Designing a nanobody against a Photobacterium protein

The target is a Photobacterium protein containing a regulator of ribonuclease activity B domain, and the sequence used may cover just that domain.

Target sequence: MKFPHDSDGEVLNRLYQDGFEFSLPTTIEFMVDFNSWPPPDKAIYALQSEFGALEFYQPEDDCLGYVLFTISDILSYELVINTQAKASDLAQEFDGVCEAWGVFIDPYTLN

Starting nanobody: QVQLVESGGGLVQTGDSLRLSCAASGRTLIINAMGWFRQAPGKERELVAAISWSDGSTYYADFAKGRFTISRDNAKNMLYLRMSSLKPEDTAVYYCAAFRGPRGLNSYSPAKYWGQGTQVTVSS

The site on the target spans a helix bearing Ser7, Val11, Arg14, Leu15 and Asp18, strands bearing Met31, Asp33 and Trp101, and nearby loops. Numbering runs sequentially along each chain, without an antibody scheme. All structures and shifts in binding described here are computed predictions, not observations. Each candidate alters the baseline, the best nanobody so far.

What does p.Ala111Val do in CDR3? It is expected to enhance affinity and joins the baseline. The alanine's backbone hydrogen-bonds to target Ser7, whereas valine only grazes target Ser7 and Glu10, so the contacts do not explain the gain.

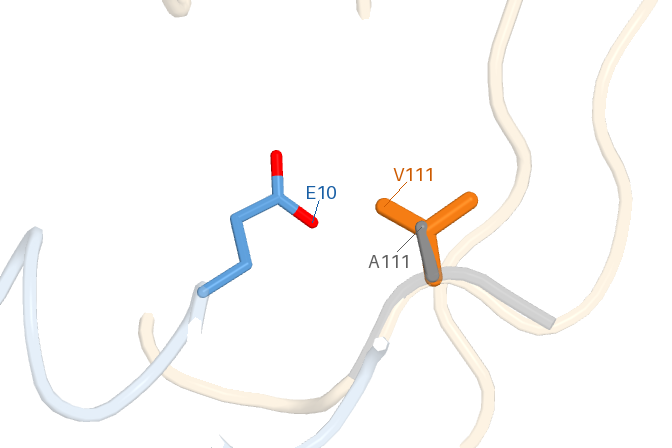
The p.Ala111Val change, with the old side chain gray, the new one orange and target Glu10 blue. Each close-up shows one of several predicted models, with close polar atoms joined by dashes; a bond that most other predictions lack is treated as absent in the text.

How does p.Ser107Phe fare in the same loop? It too is expected to enhance affinity, and is kept. Both residues hydrogen-bond to target Arg14 through the backbone. Elsewhere, binder Glu44 gains a hydrogen bond to target His5 while binder Ser109 loses one to target Arg14, leaving no clear cause.

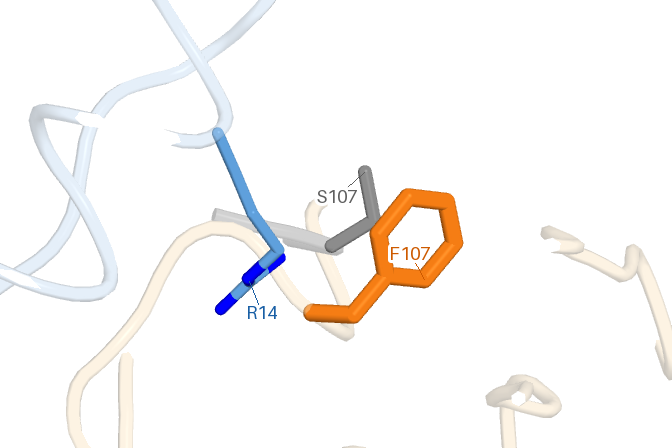
The p.Ser107Phe change beside target Arg14.

What if CDR3 takes p.Phe99Asp? Affinity is expected to fall, so the baseline stays. Phenylalanine brushes target Arg14, but aspartate finds no lasting partner. Framework contacts with target His5, Glu10 and Arg14 also vanish, suggesting that the ring supports the interface indirectly.

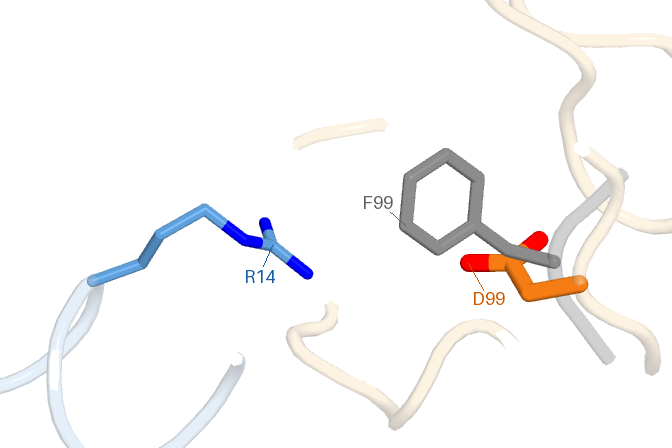
The p.Phe99Asp change beside target Arg14.

What comes of p.Tyr108Asn, also in CDR3? This candidate is expected to reduce affinity and is dropped. Tyrosine lies against target Arg14, Leu15, Asp18 and Ile105, and hydrogen-bonds to that aspartate. Asparagine keeps only the Leu15 and Ile105 contacts, probably because it is too short to span the patch.

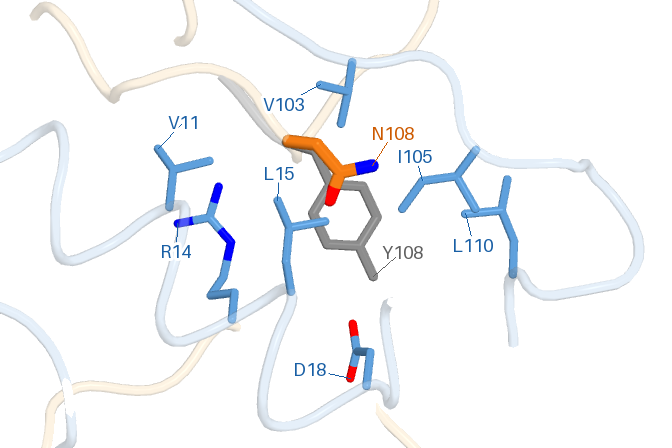
The p.Tyr108Asn change among target Arg14, Leu15, Asp18 and Ile105.

How does CDR3 respond to p.Arg100Gly? Reduced affinity is expected, and arginine stays. It forms a salt bridge with target Asp33 and rests against target Met31 and Ala100, while glycine merely skims the latter. Binder Lys112 picks up a bridge to that aspartate, apparently without making up the loss.

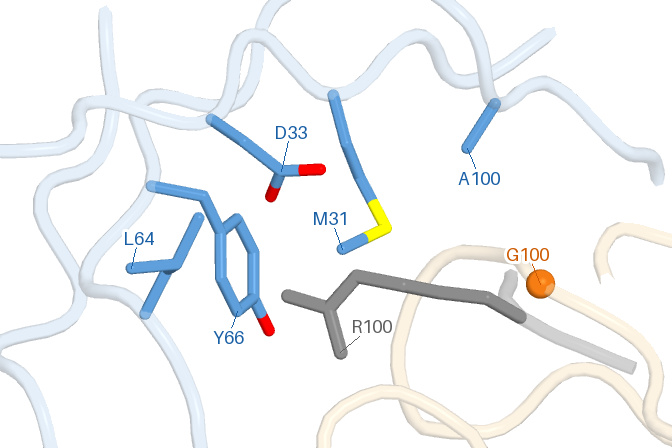
The p.Arg100Gly change near target Met31, Asp33 and Ala100.

What about p.Arg27Ser, over in CDR1? It is expected to leave affinity about the same and is not adopted. Arginine hydrogen-bonds to the backbone of target Asp62, and serine makes no stable contact. New contacts, including binder Leu29 against that aspartate, may compensate.

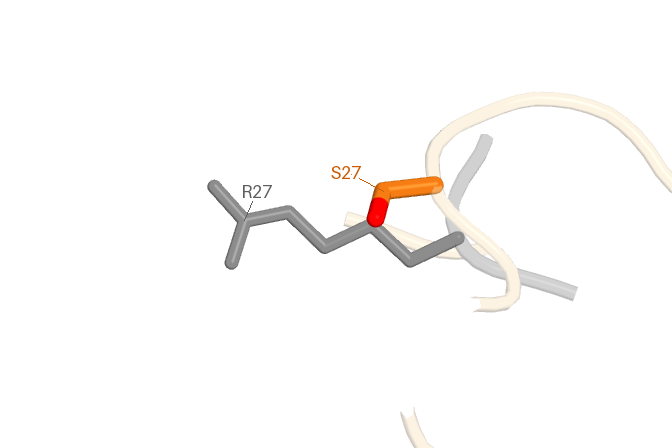
The p.Arg27Ser change, with the old binder laid onto the new pose.

Back in CDR3, what does p.Pro110Gly bring? It is expected to reduce affinity greatly and is discarded. Proline nestles against target Ser7, Val11 and Trp101, but with glycine the nanobody cannot be placed reliably. The ring plausibly supplies both nonpolar packing and backbone stiffness.

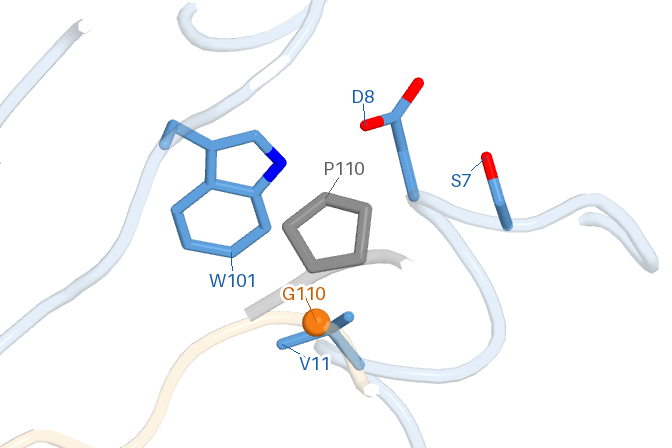
The p.Pro110Gly change near target Ser7, Val11 and Trp101.

Where does p.Tyr108Phe lead? This change is expected to reduce affinity, so tyrosine remains. Phenylalanine touches the same target residues but lacks the hydrogen bond to target Asp18. This suggests that the hydroxyl, a good donor to a carboxylate, contributes beyond the ring.

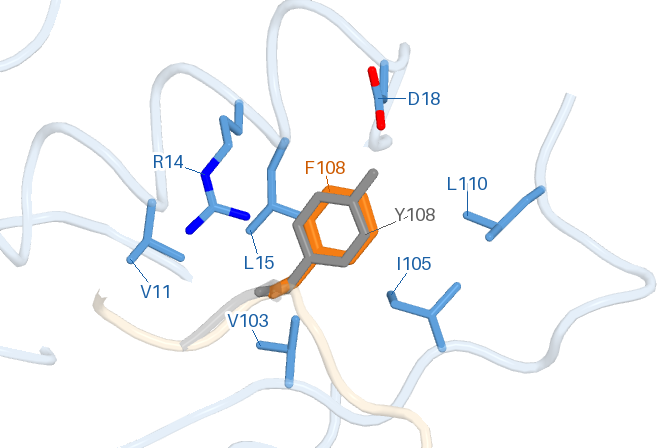
The p.Tyr108Phe change among target Arg14, Leu15, Asp18 and Ile105.

What happens when CDR3 takes p.Pro102Arg and p.Phe107Gln together? A large drop in affinity is expected, and neither is kept. Binder Pro102 sits on target Glu29, Met31 and Gly102, whereas arginine reaches target Leu64 and forms a salt bridge with target Asp33. Glutamine loses the backbone bond to target Arg14, and the nanobody shifts position. Neither change can be blamed alone.

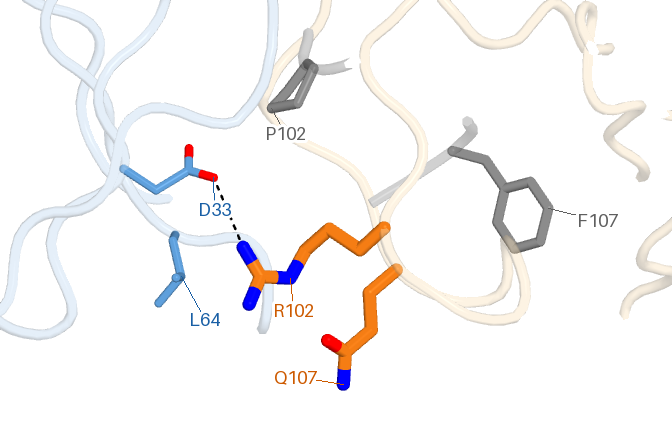
The p.Pro102Arg and p.Phe107Gln changes with target Asp33 and Leu64, the old binder laid onto the new pose.

How does p.Pro110Trp turn out? It is expected to reduce affinity sharply, and the baseline holds. Proline's fit against target Ser7, Val11 and Trp101 gives way to an uncertain binding arrangement. Since glycine also fares badly, proline's particular shape probably matters more than bulk.

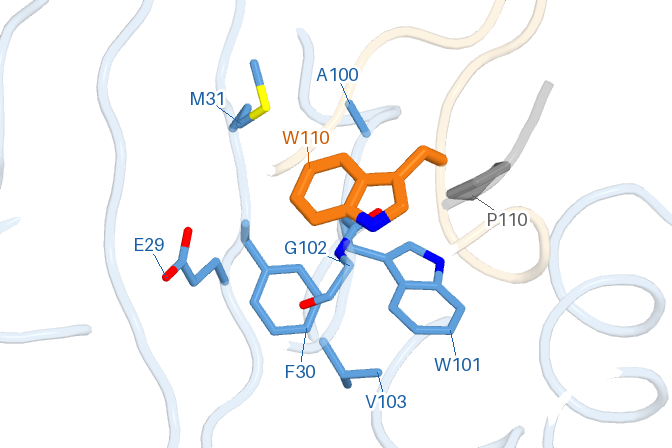
The p.Pro110Trp variant laid onto the earlier pose, near target Glu29, Met31 and Trp101.

What of p.Leu29Met in CDR1 paired with p.Tyr108Arg? The pair is expected to reduce affinity greatly and is set aside. Leucine only grazes target Asp62, while tyrosine is well seated against the target's helix. With both replaced, no dependable complex emerges. Losing tyrosine is the likelier cause, though this candidate does not isolate it.

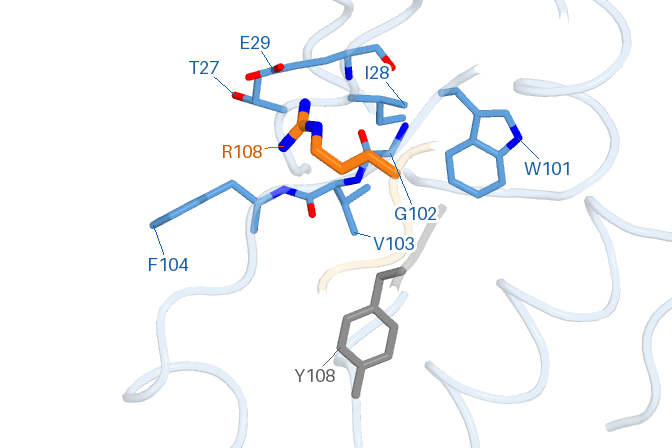
The p.Tyr108Arg change laid onto the earlier pose, near target Glu29, Trp101 and Phe104.

What follows from p.Ser109Pro in CDR3? Much lower affinity is expected, so serine stays. It lightly touches target Val11, Arg14, Trp101 and Gly102, and proline leaves the nanobody without a trustworthy placement. Proline restricts the backbone and removes its amide hydrogen, either of which could upset the loop.

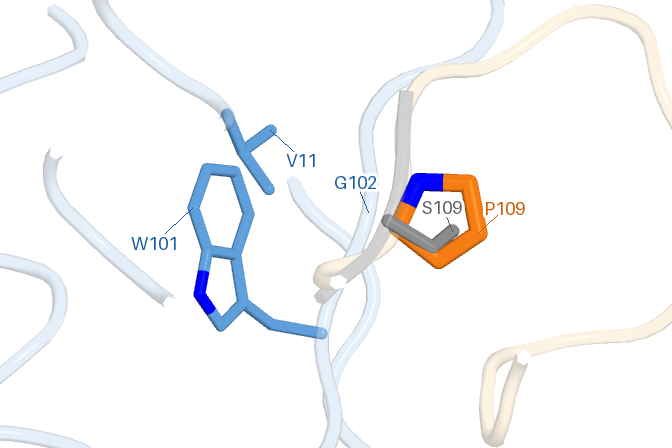
The p.Ser109Pro change near target Val11, Trp101 and Gly102.

How do p.Ile30Ser in CDR1 and p.Ser109Ala fare together? They are expected to enhance affinity, and both enter the baseline. Binder residue 30 still touches target Cys63, while alanine gains a backbone hydrogen bond to target Arg14. Binder Tyr59 now meets target Pro107, and binder Arg103 hydrogen-bonds to target Tyr66. These additions may help, but neither change earns separate credit.

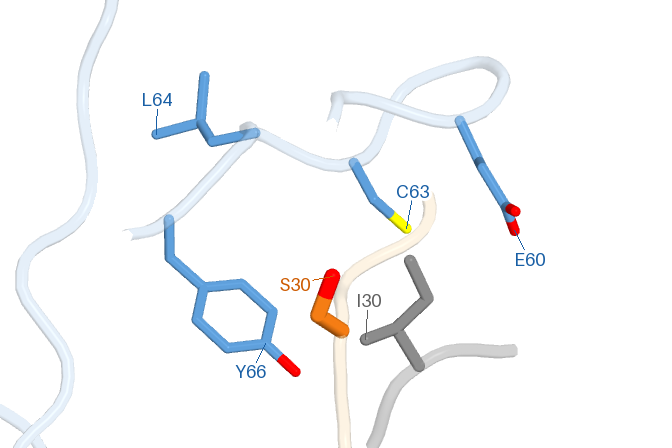
The p.Ile30Ser change near target Glu60, Cys63, Leu64 and Tyr66.

What does p.Tyr108Pro do to this baseline? It is expected to reduce affinity severely and is rejected. Tyrosine here has its packing, its bond to target Asp18 and a backbone hydrogen bond with target Val103. Proline yields no reliable complex, plausibly because it both removes the aromatic side chain and constrains the backbone.

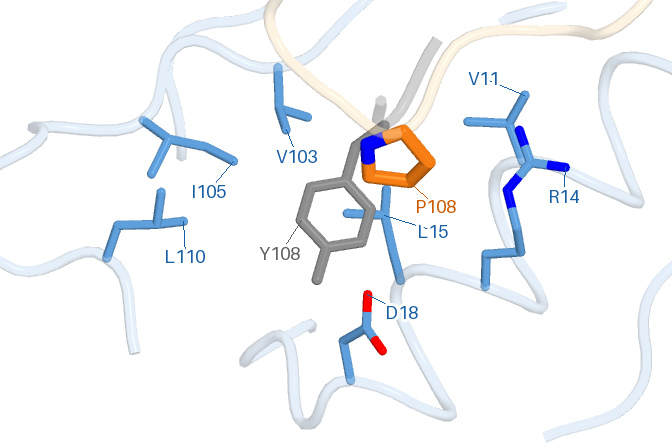
The p.Tyr108Pro change among target Arg14, Asp18, Val103 and Ile105.

And p.Phe107Glu? Affinity is expected to decline, so phenylalanine is retained. The backbone bond to target Arg14 survives, but the ring's contact with target Pro107 in this baseline disappears. A negative charge may also be unwelcome near target Asp18.

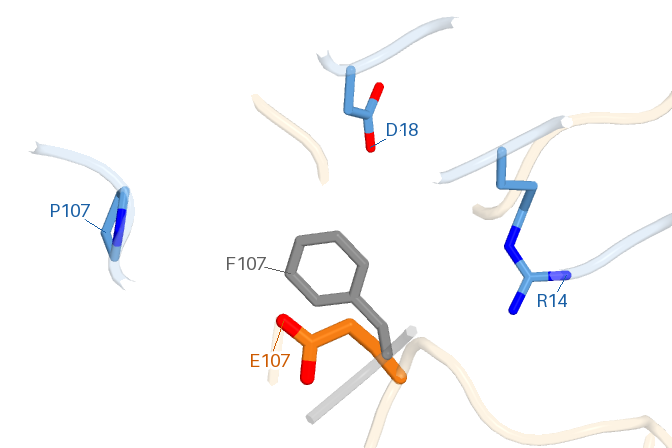
The p.Phe107Glu change near target Arg14, Asp18 and Pro107.

What results from combining p.Arg27Pro and p.Arg100Asp? This candidate is expected to reduce affinity and goes no further. Proline rests on target Asp62, which arginine only brushes in this baseline. At binder position 100, the salt bridge to target Asp33 becomes a meeting of negative charges. Repulsion is a reasonable explanation, although the changes are not separated.

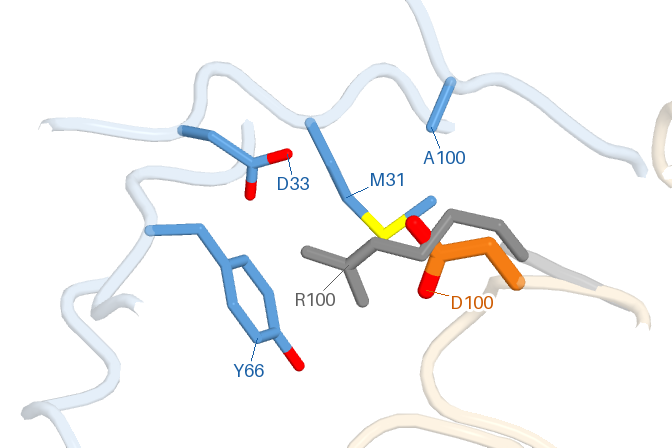
The p.Arg100Asp change near target Met31, Asp33, Tyr66 and Ala100.

How does p.Ala109Trp compare? It is expected to enhance affinity and is carried forward. Alanine's backbone bond to target Arg14 gives way to light touches on target Val11, Arg14, Trp101 and Gly102. Binder Val111 gains a backbone bond to target Ser7, but other contacts come and go, so the reason remains unclear.

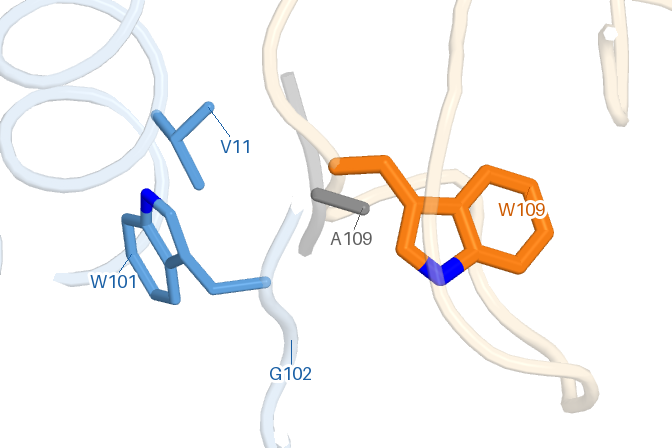
The p.Ala109Trp change near target Val11, Trp101 and Gly102.

That candidate is the best overall. Relative to the start it carries p.Ile30Ser, p.Ser107Phe, p.Ser109Trp and p.Ala111Val, which together are expected to enhance affinity greatly, and its interface is modelled with confidence.

Final nanobody: QVQLVESGGGLVQTGDSLRLSCAASGRTLSINAMGWFRQAPGKERELVAAISWSDGSTYYADFAKGRFTISRDNAKNMLYLRMSSLKPEDTAVYYCAAFRGPRGLNFYWPVKYWGQGTQVTVSS

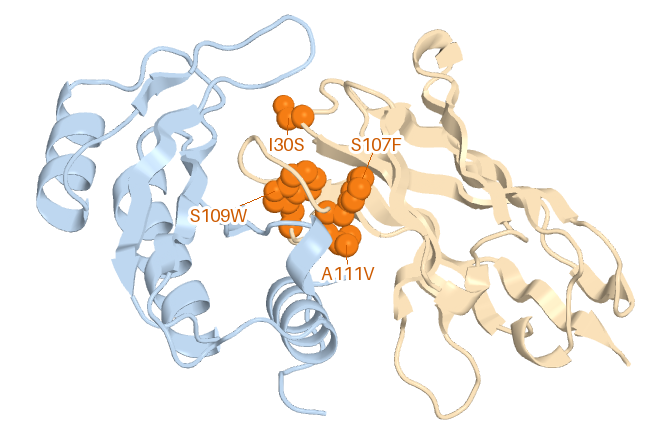
The final complex, with the target pale blue, the binder pale orange and side chains that differ from the start as orange spheres.

The predictions favor an interface carried by CDR3. Binder position 108 wants tyrosine, with a ring to lie against target Arg14, Leu15 and Ile105 and a hydroxyl for target Asp18. Binder position 110 wants proline against target Val11 and Trp101, and position 100 a positively charged arginine facing target Asp33. Binder Pro102 also looks worth keeping over target Met31, though it is changed only in a pair. Framework Phe37, Glu44 and Leu47 add packing, perhaps supported by binder Phe99.

Around this core, the predictions favor hydrophobic side chains on the binder: phenylalanine at 107, tryptophan at 109 and valine at 111. CDR1 appears more forgiving, accepting serine at 27 and, in a paired change, at 30. They argue against acidic residues at binder positions 99, 100 and 107, proline at 108 or 109, and giving up the binder's Arg100, Tyr108 or Pro110.